Interviewer: What is the target?

Designer: FliJ from Eubacteriales, a component of the flagellar export machinery. The site is a mostly helical surface mixing hydrophobic and polar side chains.

Interviewer: The target's sequence is: MTNYKFKLQKLLDIKIKEEEESKLEYTKAQNDKKTLEDNIKKLGCSYKKYAQFEESEDTISQKVRLNYLHSISQTIEQSNKILVEKEKIVVEAKDKFIERQIDRKSLETLKENKFIKIRKEEARKEQIENDEFALYAYMRNKKNIS

The starting minibinder is: GREEREEEEEEELARQIREAMKQISNPLHSQAILDLLRMAQRLAAGVENPEERRKLLRKARRAILKIARAL

Predicted complex (target, then binder):
Amino acid sequence: MTNYKFKLQKLLDIKIKEEEESKLEYTKAQNDKKTLEDNIKKLGCSYKKYAQFEESEDTISQKVRLNYLHSISQTIEQSNKILVEKEKIVVEAKDKFIERQIDRKSLETLKENKFIKIRKEEARKEQIENDEFALYAYMRNKKNIS
Amino acid sequence: GREEREEEEEEELARQIREAMKQISNPLHSQAILDLLRMAQRLAAGVENPEERRKLLRKARRAILKIARAL
Repeated sequence: MTNYKFKLQKLLDIKIKEEEESKLEYTKAQNDKKTLEDNIKKLGCSYKKYAQFEESEDTISQKVRLNYLHSISQTIEQSNKILVEKEKIVVEAKDKFIERQIDRKSLETLKENKFIKIRKEEARKEQIENDEFALYAYMRNKKNIS
Repeated sequence: GREEREEEEEEELARQIREAMKQISNPLHSQAILDLLRMAQRLAAGVENPEERRKLLRKARRAILKIARAL
């Protein structure tokens, strides 16, 4: 059992937390964008439904329908502008998350490589020590026969 | 009288529409319905004949609620 203490463990712990926080920010940005996309899609479906011709429609009902269509058309236009901004936020959050992930992975690889190096050196020393005992035992036994 | 009933009909229109808006989960739809309420109130204000004004409000209410309740 190897008692290995990584000197940069505190920094690694910080990078793990930073990665987790940036992942949550990225997920939140994606969900905010998705919610707006779904709401815009619902407006589009409503527009399509009420844009269809109505033969028996009275004057007031027609004014209500046409004003509704105008209102949601204006809302869709403004919402698409907001969607462009939400996409920028998603891209920025993704880039930040990837950056934090690279930072964390780099430290984890360093920790693993140092651990492997330590294990290899311990095995080498152990092999040398075992070879020395075998030689001494052989030499001692040879003297006793003689 | 007639003026009191007219005011009650306008207030009932607004109340029914606001109640229907509580069922709308998409705030973009809710704004569109509020715009329709405001349009109906403006049209009613421009009608001098009280009987025609009441008819307009009833027709607008029916049309707006049909849309709002389908959302």

How is each mutation judged?

Designer: Structures and outcomes alike come from computational prediction, with no assay behind them. Each round mutates the binder and compares it with the working design, the best so far.

Interviewer: What do L28→T, K66→I and L71→Q do?

Designer: They are predicted to be strongly deleterious. Binder L28, in helix 2, rests against target N39, L43 and T75, while the other two only graze the target. Shorter, polar threonine may fill that patch poorly, but the variant has no reliable pose to check.

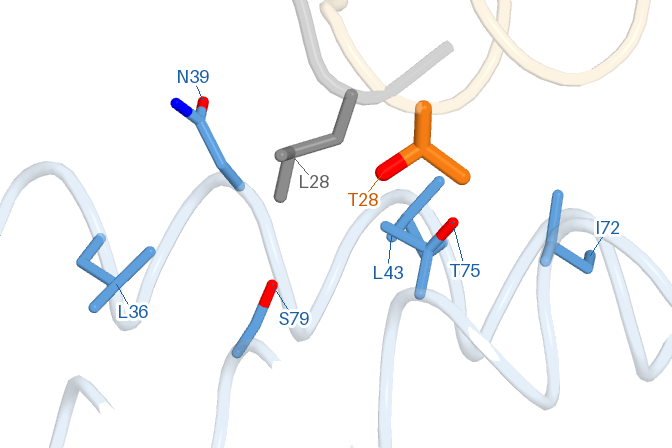
L28→T overlaid on the earlier pose, with the old side chain gray, the new one orange, and target residues including N39, L43 and T75 blue. Only one of the repeated predictions is pictured each time, with dashes for its possible hydrogen bonds; some don't hold up in repeat predictions, and the text doesn't count them.

Interviewer: And L28→S, H29→L and I67→F?

Designer: That set is computed to be very unfavorable, with no dependable docking. Besides shrinking L28, it alters binder H29, which lies against target K42 and L43, and helix 3's I67, which meets target Y50 and Y68. Any of these could be responsible.

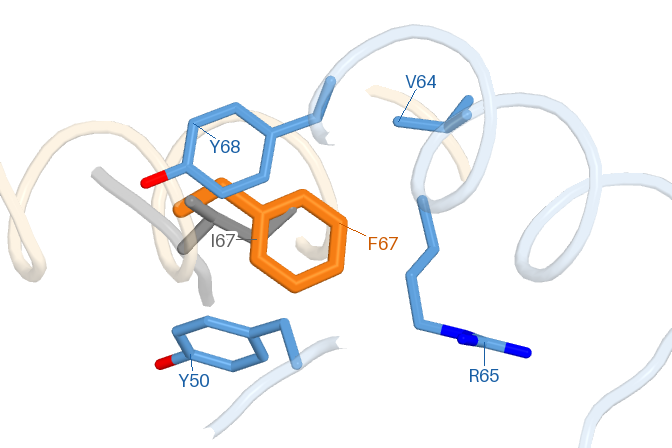
I67→F with target Y50, V64, R65 and Y68.

Interviewer: What about L28→M, H29→E and A32→Y, all in helix 2?

Designer: They are expected to reduce affinity sharply, and the binder's placement becomes uncertain. Binder A32 sits against target Y68, where a second aromatic ring may be too bulky, though its effect is not isolated.

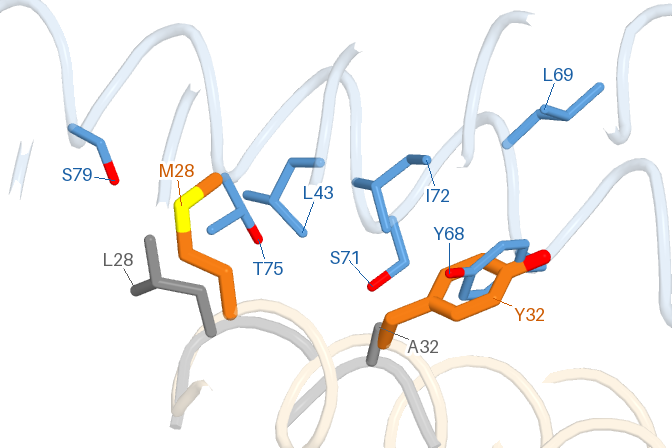
L28→M and A32→Y overlaid on the earlier pose, near target L43, Y68 and T75.

Interviewer: Suppose we take L28→I, L36→V and A63→I.

Designer: The combination is predicted to be highly deleterious, leaving no trustworthy pose. Binder L36, in helix 2, touches target V64, N67 and Y68; A63, in helix 3, touches target S61 and V64. The replacements are all hydrophobic but branch near the backbone, so shape may be the problem.

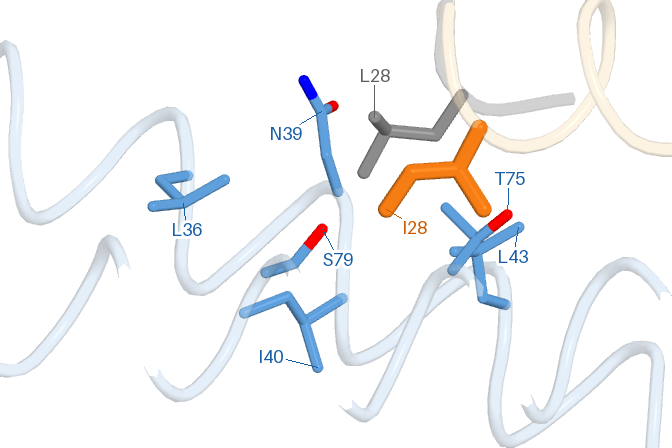
L28→I overlaid on the earlier pose, near target N39, L43 and T75.

Interviewer: How do H29→D and A63→K fare?

Designer: Together they are computed to be strongly unfavorable. They introduce charges where the binder meets target K42 and L43 at one end and target S61 and V64 at the other. Without a credible complex, the cause stays open.

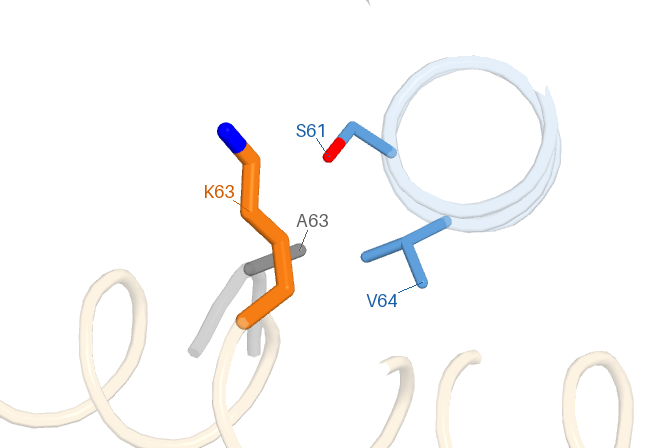
A63→K overlaid on the earlier pose, beside target S61 and V64.

Interviewer: And L36→M with A63→Q?

Designer: This pair is expected to reduce affinity greatly. Both binder positions border target V64, and longer, flexible side chains might disturb that fit, but no convincing arrangement emerges. The starting sequence remains the working design.

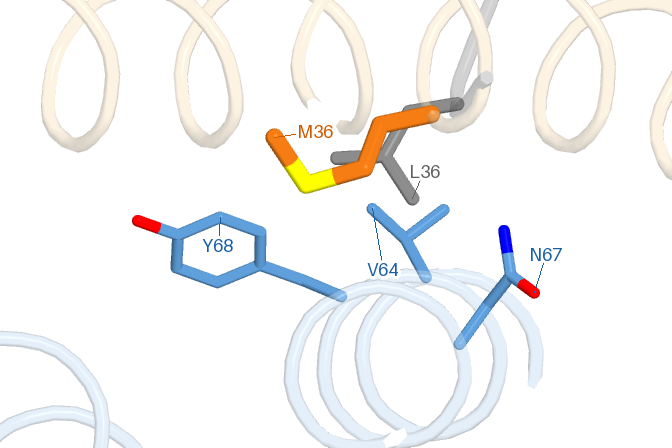
L36→M with target V64, N67 and Y68.

Interviewer: What happens with I24→L and Q31→I?

Designer: They are predicted to be beneficial, and both enter the working design. Binder loop position 24 has no steady target contact before or after. In helix 2, Q31 also has none, but isoleucine reaches target T75, plausibly adding hydrophobic packing. Binder A32 gains a backbone hydrogen bond to target S71, and binder D35 packs against that serine, while binder A63 loses target S61.

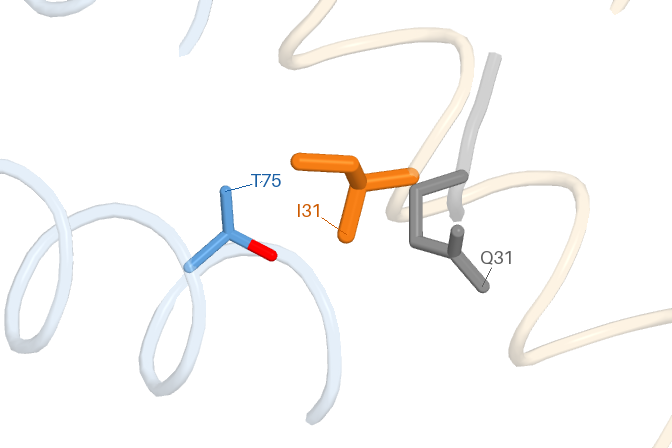
Q31→I beside target T75.

Interviewer: From there, N26→D, L36→M and L71→M?

Designer: These are computed to be very unfavorable, with no reliable pose. Binder N26, in a loop, hydrogen-bonds to the backbone of target N39, and aspartate lacks its donor amide. L36→M also appears in a second poor variant, so blame is ambiguous.

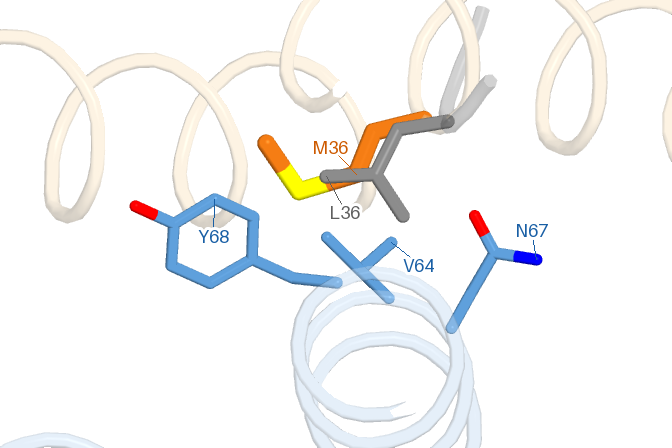
L36→M among target V64, N67 and Y68.

Interviewer: What of D35→N, L56→Y and K59→L?

Designer: They are expected to enhance affinity, and all carry forward. In helix 3, binder Y56 and L59 keep their predecessors' contact with target I60, and an aromatic ring and an uncharged leucine may suit that hydrophobic residue better. Binder N35 gives up the hydrogen bond to target S71. Elsewhere, binder L28 gains target S79 and binder M39 gains target H70, while some packing on target V64 and Y68 disappears.

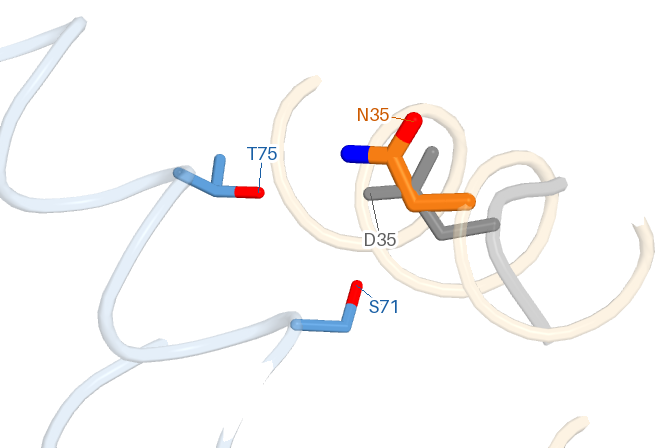
D35→N with target S71 and T75.

Interviewer: How about L36→V, L59→E and L71→A?

Designer: The set is predicted to be roughly neutral, so the working design stays. The shorter binder V36 loses target V64, and terminal A71 makes no steady contact. Binder E59 still touches target I60 but brings a like charge near target D58. New packing of binder A32 against target Y68, S71 and I72 may compensate.

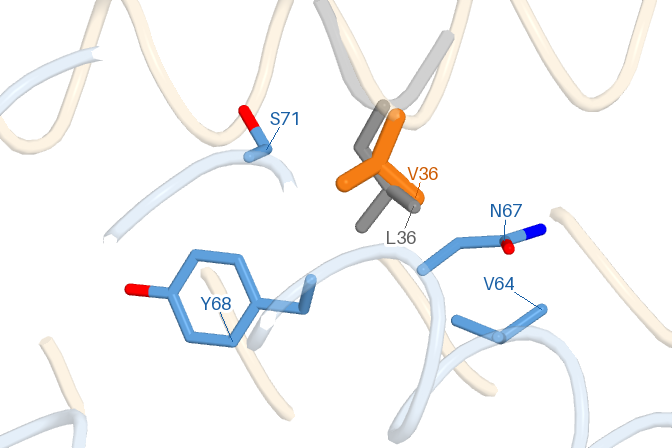
L36→V with target V64, N67, Y68 and S71.

Interviewer: And N35→F, M39→H and L43→F, along helix 2?

Designer: They are computed to be unfavorable. Binder F35 gains packing against target S71, Q74 and T75, and binder F43 stays peripheral. However, binder M39 lies against target N67 and H70, whereas histidine only brushes N67, a loss that may outweigh the gain.

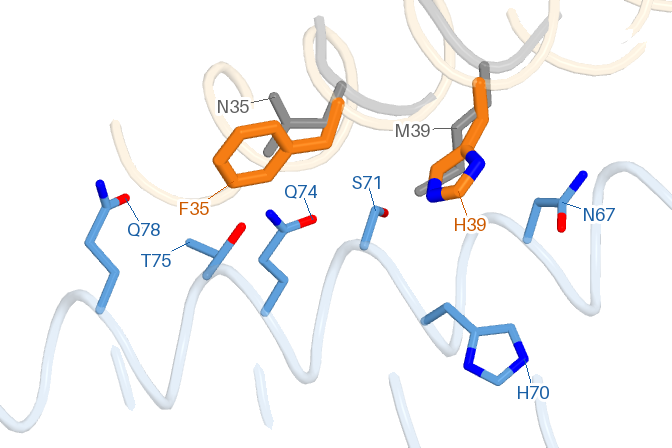
N35→F and M39→H near target N67, H70, S71, Q74 and T75.

Interviewer: What comes of I33→M, N35→L and L36→Y?

Designer: This round is predicted to be strongly deleterious. All three helix 2 positions keep their target partners, so those contacts don't explain it. Binder H29 loses target K42 and binder Y56 loses target I60, suggesting that added bulk might shift the binder.

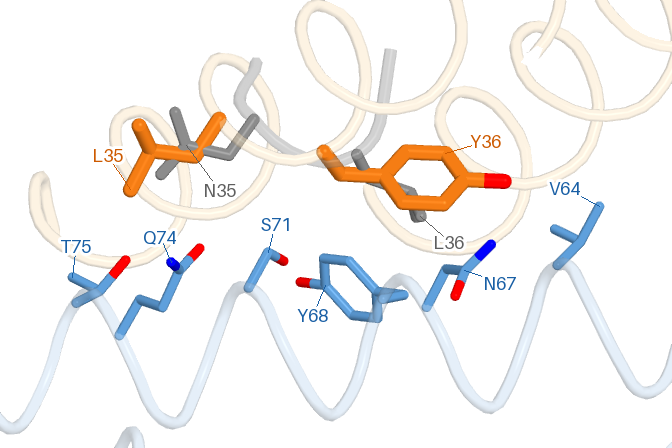
L36→Y and N35→L near target V64, N67, Y68 and S71.

Interviewer: Consider N26→T, L28→T and A60→L.

Designer: They are expected to reduce affinity substantially, and no dependable complex forms. The threonines shorten both binder residues that hold target N39. Leucine also enlarges helix 3's A60, which just skims target I60 and V64. Lost reach and crowding are both plausible.

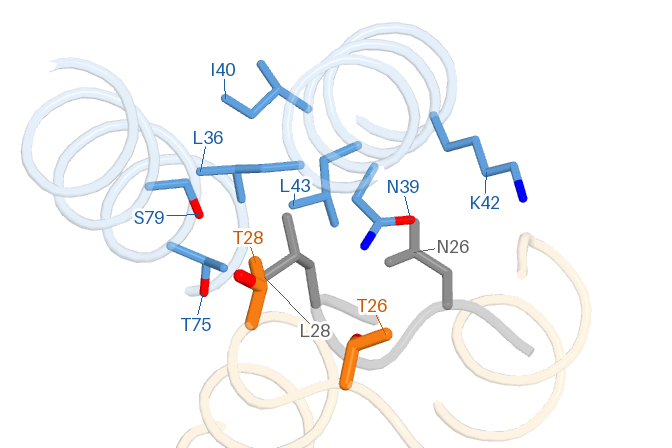
L28→T and N26→T near target N39, I40, L43 and T75.

Interviewer: And N26→Q, H29→L and A60→G?

Designer: That trio is computed to be highly unfavorable, with the pose unresolved. Longer glutamine may misplace the hydrogen bond to target N39, leucine cannot keep the one binder H29 now makes to target S46, and glycine may loosen helix 3.

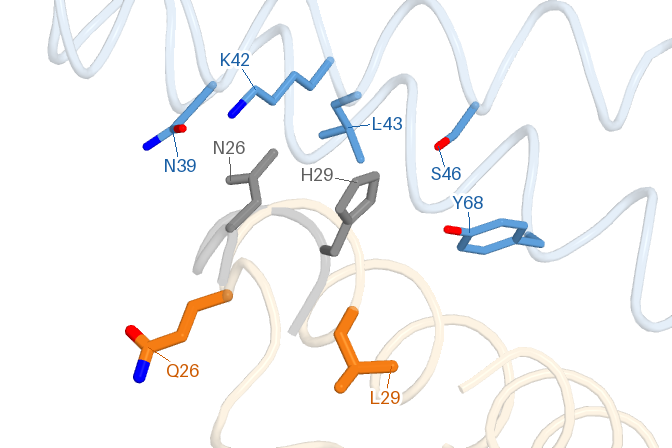
H29→L and N26→Q overlaid on the earlier pose, near target N39, K42, L43 and S46.

Interviewer: What about L28→K, L43→S and Y56→S?

Designer: They are predicted to be severely deleterious, and the binder cannot be placed with confidence. Lysine would bring charge to the hydrophobic patch around target I40 and L43, while serine at binder position 56 offers little to cover target I60.

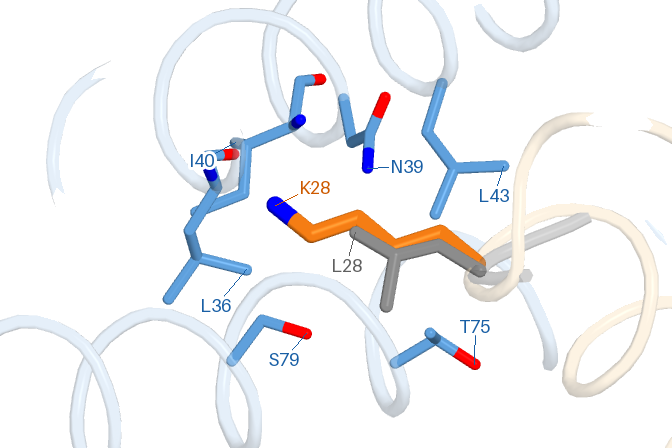
L28→K overlaid on the earlier pose, near target I40, L43, T75 and S79.

Interviewer: How do A32→G, Y56→Q and A60→Q compare?

Designer: These are expected to reduce affinity steeply, with no trustworthy docking. Glycine may destabilize helix 2 where its backbone bonds to target S71, and the glutamines would put polar groups near target I60.

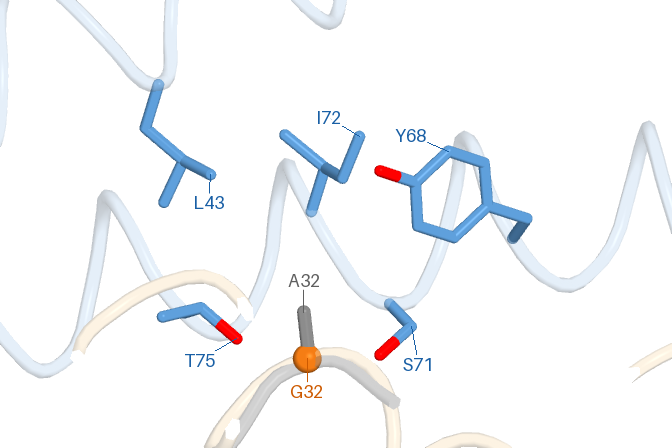
A32→G with target L43, Y68, S71, I72 and T75.

Interviewer: And H29→D, A32→V and A63→K?

Designer: They are computed to be favorable and join the working design. Binder V32 keeps the backbone bond to target S71 and nestles among target L43, Y68, S71, I72 and T75. Binder K63 touches target S61 as well as V64, while binder D29 loses the bond to target S46 and only grazes target L43. H29→D and A63→K fare badly as a pair in round five, so valine plausibly makes the difference, although the surrounding sequence has changed too.

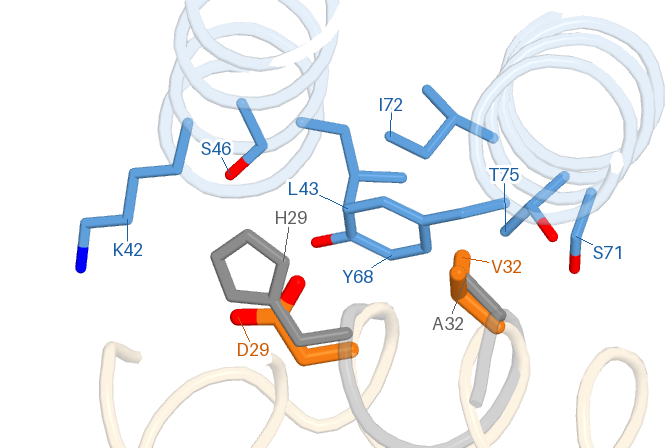
A32→V and H29→D near target L43, S46, Y68, S71, I72 and T75.

Interviewer: Which design is best overall?

Designer: That one, which is expected to enhance affinity greatly over the start. It carries I24→L, H29→D, Q31→I, A32→V, D35→N, L56→Y, K59→L and A63→K.

Its sequence is: GREEREEEEEEELARQIREAMKQLSNPLDSIVILNLLRMAQRLAAGVENPEERRKYLRLARRKILKIARAL

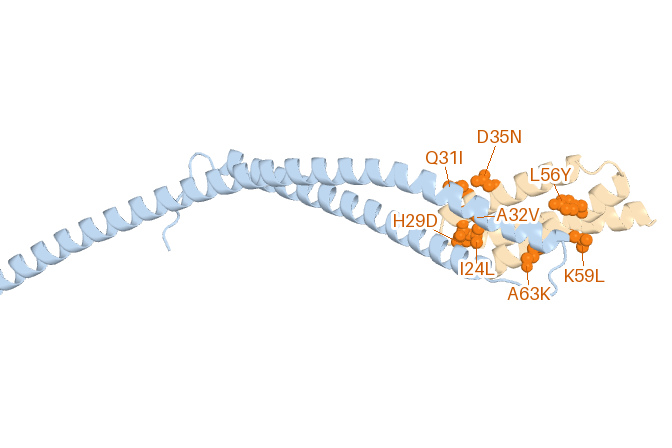
The final complex, with the target pale blue, the binder pale orange, and side chains that differ from the start as orange spheres.

Interviewer: So what does this target want from a binder?

Designer: The predictions favor a largely hydrophobic face with closely fitted side chains. At one end, binder N26 supplies an amide for the backbone of target N39, and binder L28 covers target N39, I40, L43 and T75. In the middle, they favor a compact valine at binder position 32, between target L43, Y68 and I72. Binder L36 and M39 provide nonpolar packing around target N67, and binder I67 meets target Y50 and Y68. At the other end, binder Y56 and L59 cover target I60, and binder K63 reaches target S61 and V64.

They disfavor every variant that replaces binder N26 or L28, as well as those with glycine or tyrosine at position 32 or tyrosine at 36. Because the mutations always come in groups, each of these preferences is an inference.